Side-chain swaps in a minibinder against a Fimbriiglobus ruber monooxygenase

The target is an antibiotic biosynthesis monooxygenase from Fimbriiglobus ruber, or possibly one domain of it. The site lies toward its C-terminus, where a helical surface runs through a loop into a strand.

Target sequence: MFVSGITATAEDGSIVGQGDPDAKATQALKNIEVDRHLDSHACHAEVIRYKIAEGWEPAFEDAYRQAQTYLAKLPHCLGYELTRCLKESNRYVLLIRWESVDGHMKGFRGSPAFQPFVALIAPFFKQIEEMEHYEPTGIELTKAA

Starting binder, 75 residues: LPRRNLSSGARERLRRYYRRIFDRLFDEAMESHRRAMAAIRAAGSPDAPREAEIVQQRYVGVLARLLDFYMENVN

Predicted starting complex, target first:
Amino acid sequence: MFVSGITATAEDGSIVGQGDPDAKATQALKNIEVDRHLDSHACHAEVIRYKIAEGWEPAFEDAYRQAQTYLAKLPHCLGYELTRCLKESNRYVLLIRWESVDGHMKGFRGSPAFQPFVALIAPFFKQIEEMEHYEPTGIELTKAA
Amino acid sequence: LPRRNLSSGARERLRRYYRRIFDRLFDEAMESHRRAMAAIRAAGSPDAPREAEIVQQRYVGVLARLLDFYMENVN
Repeated sequence: MFVSGITATAEDGSIVGQGDPDAKATQALKNIEVDRHLDSHACHAEVIRYKIAEGWEPAFEDAYRQAQTYLAKLPHCLGYELTRCLKESNRYVLLIRWESVDGHMKGFRGSPAFQPFVALIAPFFKQIEEMEHYEPTGIELTKAA
Repeated sequence: LPRRNLSSGARERLRRYYRRIFDRLFDEAMESHRRAMAAIRAAGSPDAPREAEIVQQRYVGVLARLLDFYMENVN
């Protein structure tokens, strides 16, 4: 049996260069990428809204139940909460509080927690309706249970 | 940003446009990744674990950049 696609891909640089599994998507992203503007202010709250395909809610919650352990390990992650809409049970809001933009963008992405987290959540990326960052106003209260 | 001055109808059309691009690129990245991992497994090289780790890391990075690109252009 010929070690077919892999040998031709790995040992013939032309195929690997042409068939780098992520190069095609990376090049397309560059071709349609627009200038990104990120405020220099600290990122304090990240809000992600999902609309999950009907019947996939248990799998989605299970994915986050597993993924939360990777968030919990991050020193720059100050807290998180996944809530489900009372009227539309396939809609969710994830709130993550980050200590800073650098803690989120550099600390998380550079940590060993990033890969397993994204691997668990990526199947649901197409069901994100909104992801935005919010600055705390100081108006807040948490009462002891 | 210039896109933030668009009418609500134009913004919705822009969201649908970028959503279709994102979905296509996501699917292509996932399929390319699946094929690369299958190829690594079939080769059975002593380097397969290292090759798989590199491919996985690139894949996760691509998906994260795709999501950032989509969100940046539709918000």

The target's helices present Arg109, Phe114, Gln115, Val118, Ala122, Pro123 and Phe125. Lys126 and Ile128 sit in the loop, and Glu129 through His133 in the strand. The binder meets this surface with two helices. Each trial makes one or more swaps in the template, meaning the best design so far, and is compared with it. All structures and effects on binding are computed, and however reasonable they look, none has been measured.

1. R19K+A64G ranks far better and becomes the template. On binder helix 1, Lys19 keeps arginine's hydrogen bond to the target's Lys126 backbone but drops the one to Ile128. On helix 2, the Gly64 backbone bonds to target Arg109, which alanine only grazed. The pose shifts, bringing binder Leu63 against target Val118. Neither swap can be credited alone.

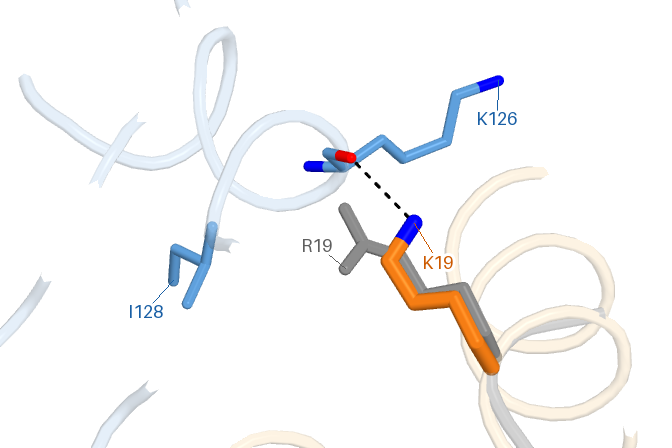
R19K beside target Lys126 and Ile128, with the old side chain gray, the new one orange and target residues blue. These views use one predicted model apiece and draw its polar contacts as dashes; some don't hold up in repeat predictions, and the text doesn't count them.

2. D23S+D68E is predicted to bind far more weakly. In the template, Asp23 rests against target Lys126 and Asp68 forms a salt bridge with target Arg109. The variant cannot be placed reliably. Serine may be too short, or glutamate too long despite keeping the charge.

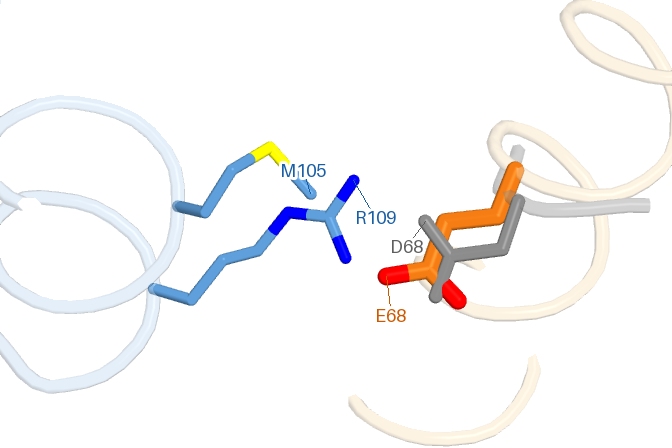
D68E laid onto the template's pose, near target Met105 and Arg109.

3. With F26V, predicted affinity increases, and the swap is kept. Valine gives up phenylalanine's contact with target Ala122 but still meets Phe125 and Lys126, while binder Met30 now reaches target Pro123. The smaller hydrophobic group probably lets helix 1 settle more comfortably.

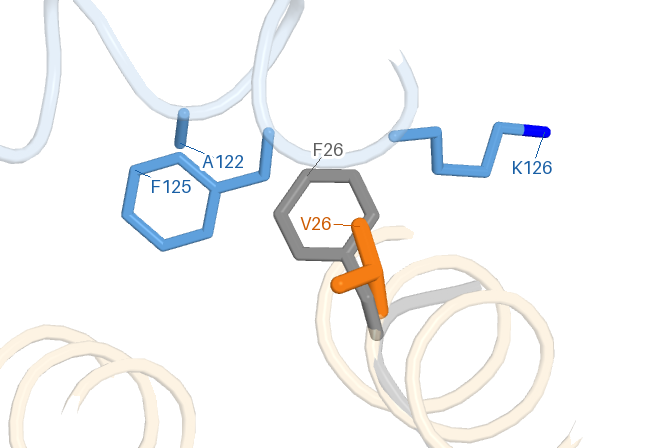
F26V with target Ala122, Phe125 and Lys126.

4. D23E+M30H ranks about the same, so the template stays. Glu23 lies against target Lys126 as aspartate did. His30 trades methionine's contact with target Pro123 for packing and a backbone hydrogen bond at Ala122. The gains and losses appear to cancel.

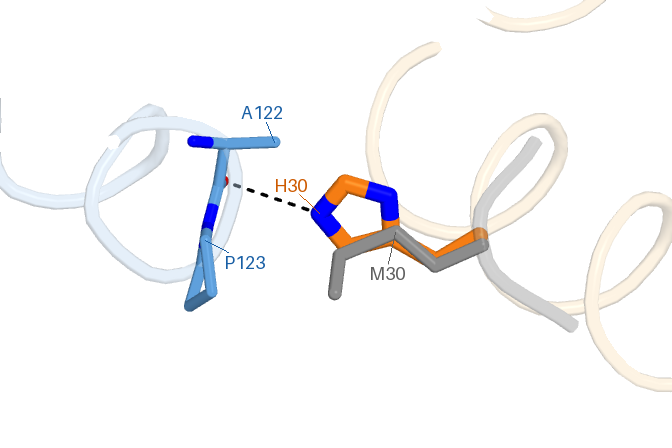
M30H next to target Ala122 and Pro123.

5. F22D is expected to reduce affinity sharply. Binder Phe22, on helix 1, lies against target Phe125, and the variant has no dependable pose. Replacing an aromatic partner with a carboxylate likely sacrifices packing and puts a charge against a nonpolar surface.

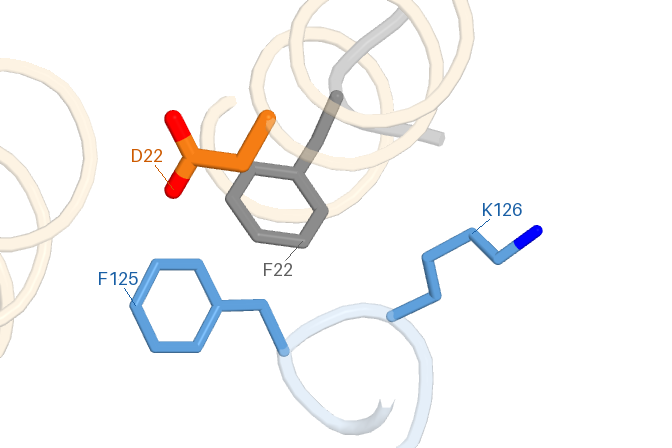
F22D with target Phe125 and Lys126.

6. R24H+L25F ranks far worse. These helix 1 positions face the target's N-terminal region. His24 loses arginine's salt bridge to target Asp22 and touches Val3, while position 25 moves from target Ala25 and Leu29 to Pro21 and Lys24. Binder Tyr70 also loses hydrogen bonds to the target backbone, suggesting that the disturbance spreads to the main site.

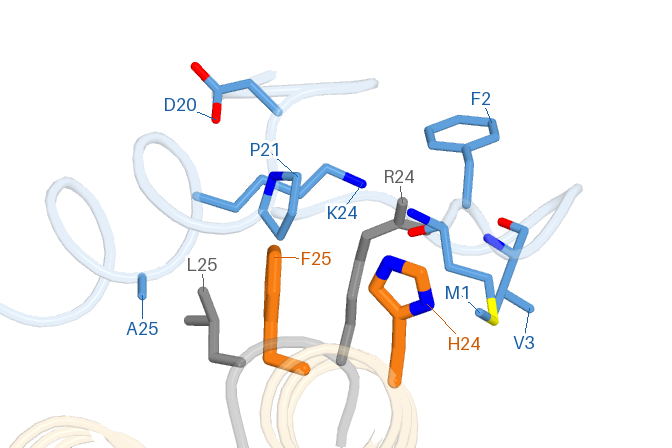
R24H+L25F among target Val3, Pro21, Lys24 and Ala25.

7. P2F+Q56Y leaves predicted affinity essentially unchanged and is not kept. Position 2, in the binder's opening loop, makes no lasting contact either way. Tyr56 preserves glutamine's packing against target Gln115 and adds a hydrogen bond to its backbone, with no evident net benefit.

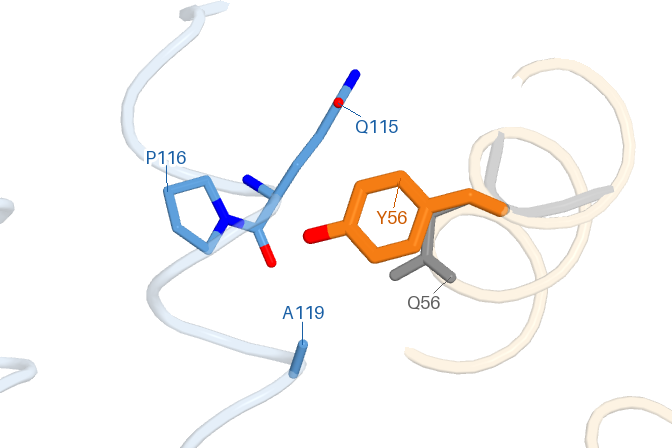
Q56Y near target Gln115, Pro116 and Ala119.

8. Predicted affinity decreases greatly with L14K+L67I. Position 14 stays off the target, and Ile67 meets target Phe125 and Met131 as leucine did, but binder Tyr70 loses its hold on target Ile128. Isoleucine's branching near the backbone could alter the fit, or lysine could unsettle the binder's own fold.

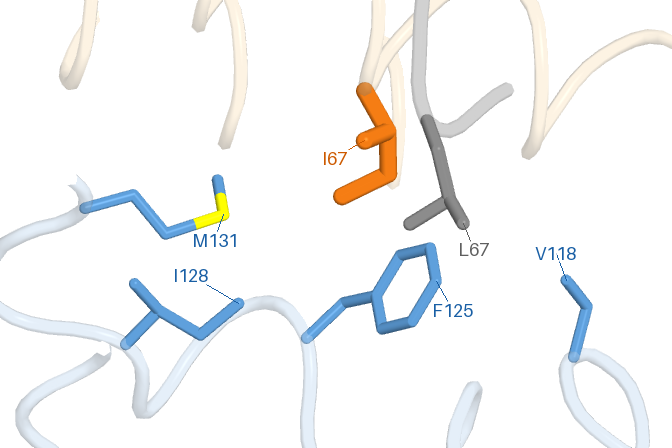
L67I with target Val118, Phe125, Ile128 and Met131.

9. L1F+L63H is predicted to bind much more weakly. Position 1 has no stable contact before or after. His63, on helix 2, touches the same target residues as leucine: Val118, Ala122 and Phe125. A polar ring probably suits this greasy patch poorly, though the swap is not tested alone.

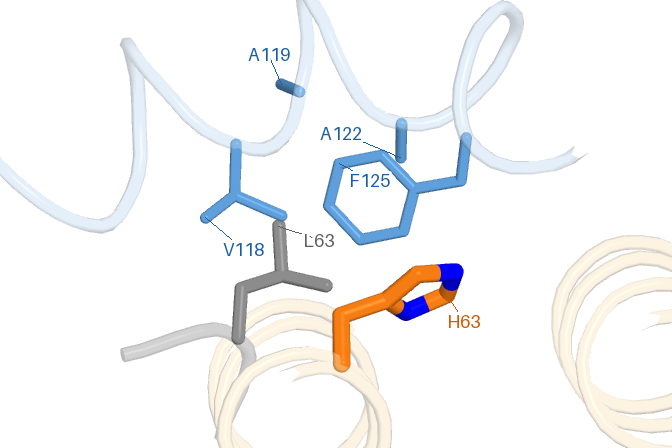
L63H against target Val118, Ala119, Ala122 and Phe125.

10. Y59N+L66Y ranks far worse. Binder Tyr59 only brushes target Ala122 and Leu66 contacts target Leu29, while neither replacement engages the target steadily. Binder Leu63 also slips off Ala122, so these positions may help to seat helix 2.

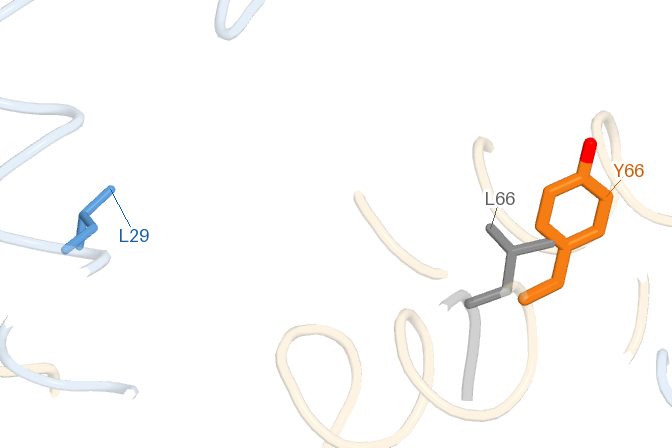
L66Y and target Leu29.

11. Y59R+Y70F ranks level with the template, which stays. Arg59 remains at the fringe of the interface. Phe70 loses tyrosine's hydrogen bonds to the backbone of target Ile128, Glu129 and Glu130, yet packs along that stretch through Met131. The ring may matter more than its hydroxyl.

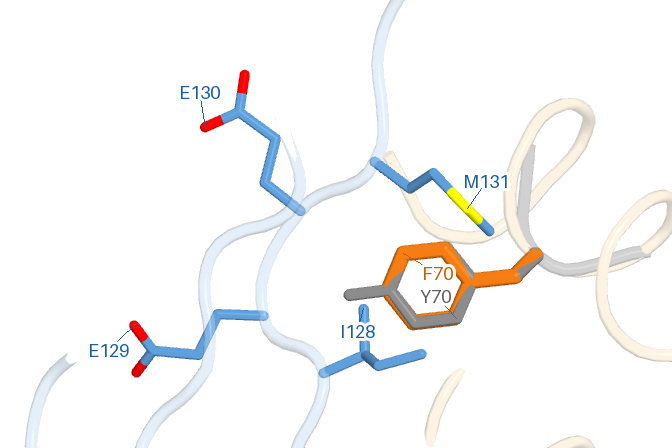
Y70F along target Ile128, Glu129, Glu130 and Met131.

12. L63F is expected to reduce affinity. Phenylalanine keeps leucine's contacts with target Val118, Ala122 and Phe125 in a shifted pose, so the contacts alone do not explain the drop. Taken with the histidine variant, it suggests that a flat ring fits less well than leucine.

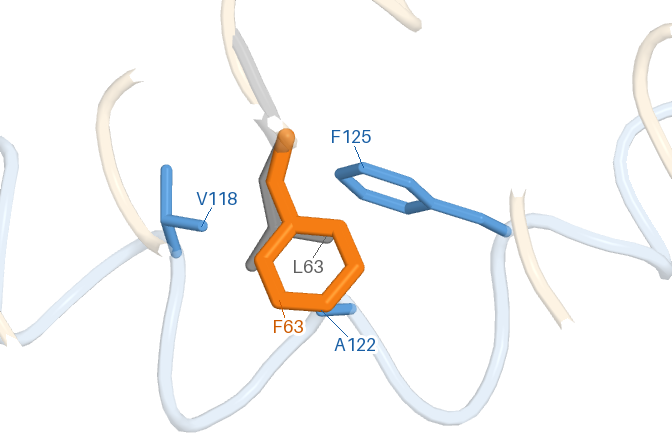
L63F facing target Val118, Ala122 and Phe125.

13. With L66F, predicted affinity decreases steeply. Leucine's contact with target Leu29 disappears, and the binder adopts a different pose. Tyrosine loses the same contact, so aromatic bulk seems hard to accommodate here.

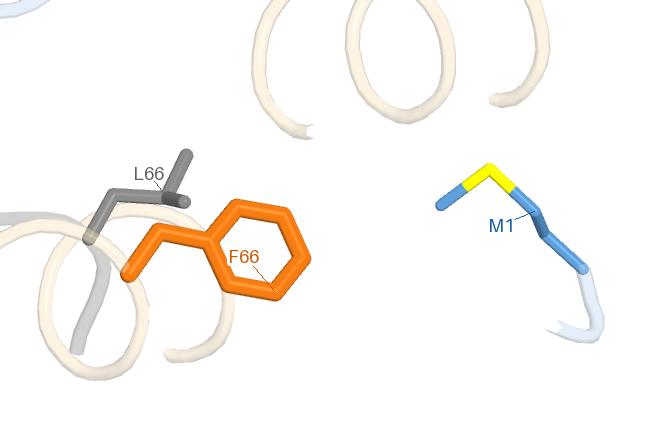
L66F with target Met1.

14. Y17F+G64D is predicted to bind more tightly and becomes the template. Position 17, on helix 1, has no steady target contact in either form. Where glycine only skims target Arg109 and Phe114 in the template, Asp64 makes a salt bridge and a backbone hydrogen bond to the arginine and packs against the ring. Binder Leu67 also reaches Phe114. The charge pair looks attractive, but this trial does not isolate it.

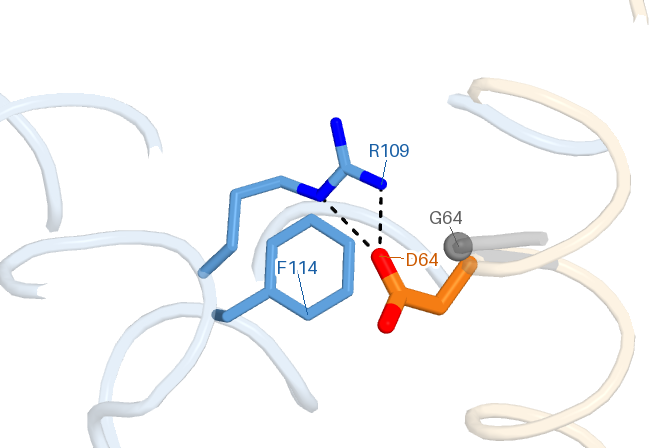
G64D beside target Arg109 and Phe114.

15. D64A ranks about the same, and Asp64 stays. Alanine gives up the bonds to target Arg109 but still touches Phe114, so the salt bridge looks dispensable. The previous gain may instead come from replacing flexible glycine within a helix, from contact with Phe114, or from Y17F.

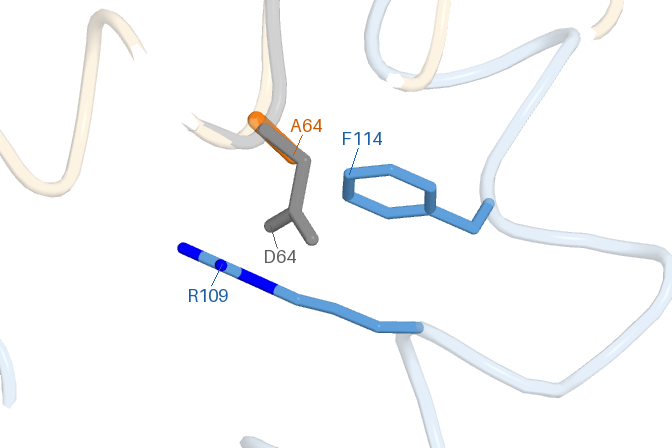
D64A beside target Arg109 and Phe114.

16. D27R+Q57W ranks far worse, and no trustworthy pose emerges. Binder Asp27 pairs with target Lys126, so arginine would turn attraction into repulsion. Binder Gln57 hardly reaches target Gln115, but a bulky tryptophan there could also contribute.

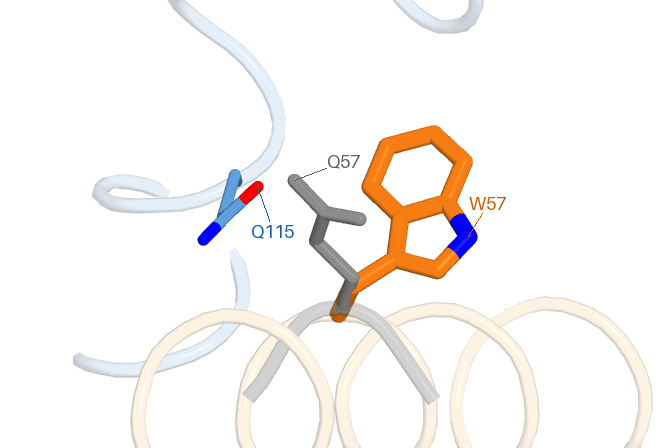
Q57W laid onto the template's pose, near target Gln115.

17. N75L is predicted to bind more weakly. The binder's terminal asparagine hydrogen-bonds to target Glu132 and the Met131 backbone. Leucine instead lies along Ile128 through Met131, while binder Val60 and Leu67 lose some packing. Polar pairing seems to suit this end of the strand better.

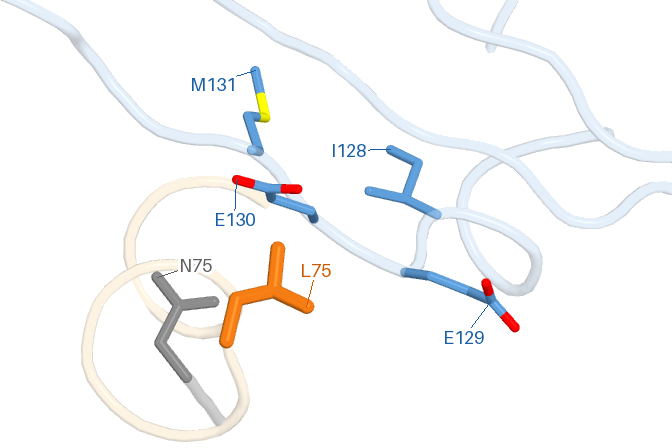
N75L along target Ile128, Glu129, Glu130 and Met131.

18. Y59I is expected to reduce affinity greatly. Tyrosine's faint contact with target Ala122 vanishes, binder Met30 leaves target Pro123, and binder Asp64 loses its backbone bond to target Arg109. Since the variant with Arg59 holds its rank, a long side chain here may support the arrangement of the helices.

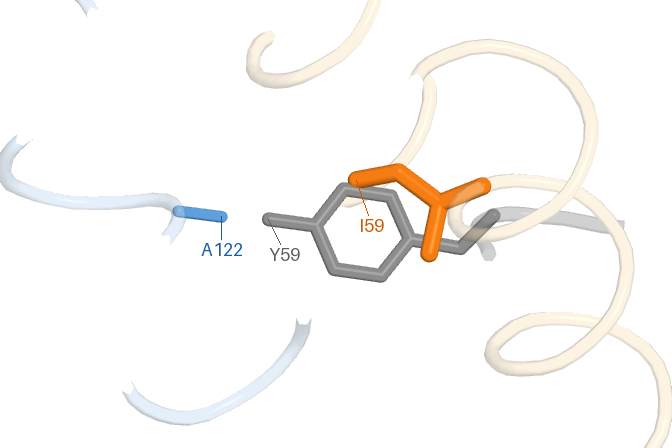
Y59I near target Ala122.

19. V60I+M71E makes no appreciable difference to predicted affinity and is not kept. Ile60 covers target Phe114, Gln115 and Val118 as valine did. Glu71 retains methionine's contact with target Met131 and bonds to His133, but sits near the like charge of target Glu46, which may offset the gain.

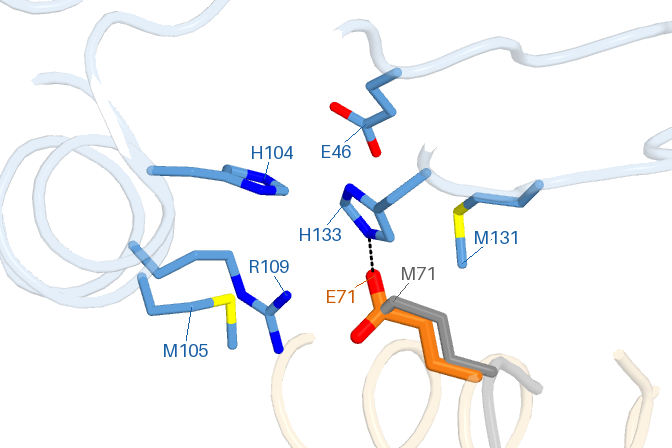
M71E with target Glu46, Met131 and His133.

The best design is the template from trial 14. It carries Y17F+R19K+F26V+A64D relative to the start and ranks far better than it, with a confidently predicted interface.

Final sequence: LPRRNLSSGARERLRRFYKRIFDRLVDEAMESHRRAMAAIRAAGSPDAPREAEIVQQRYVGVLDRLLDFYMENVN

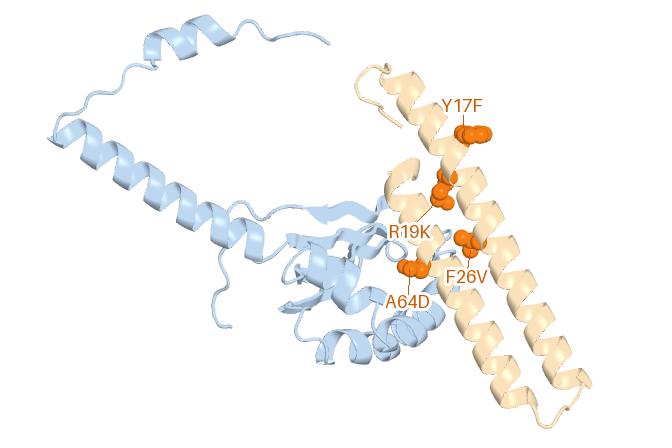
The final complex, with the target pale blue, the binder pale orange and side chains that differ from the start as orange spheres.

The predictions favor a hydrophobic center around target Phe125, supplied by an aromatic ring at binder position 22, a compact valine at 26 and leucines at 63 and 67. Valine or isoleucine at 60 covers the target helix, and leucine at 66 is preferred to the aromatics tried. Along the target's loop and strand, they favor an aromatic residue at binder position 70 and a hydrogen-bonding asparagine at 75.

Around that center, the best-ranked designs keep binder Lys19 on the target's loop backbone, Asp27 opposite target Lys126 and Asp68 opposite target Arg109, though the evidence for each comes from paired swaps. Binder position 64 accepts aspartate or alanine, and 59 appears to need a long side chain such as tyrosine or arginine. The predictions argue against an acid at 22, rings at 63 or 66, isoleucine at 59, leucine at 75 and, less certainly, a positive charge at 27.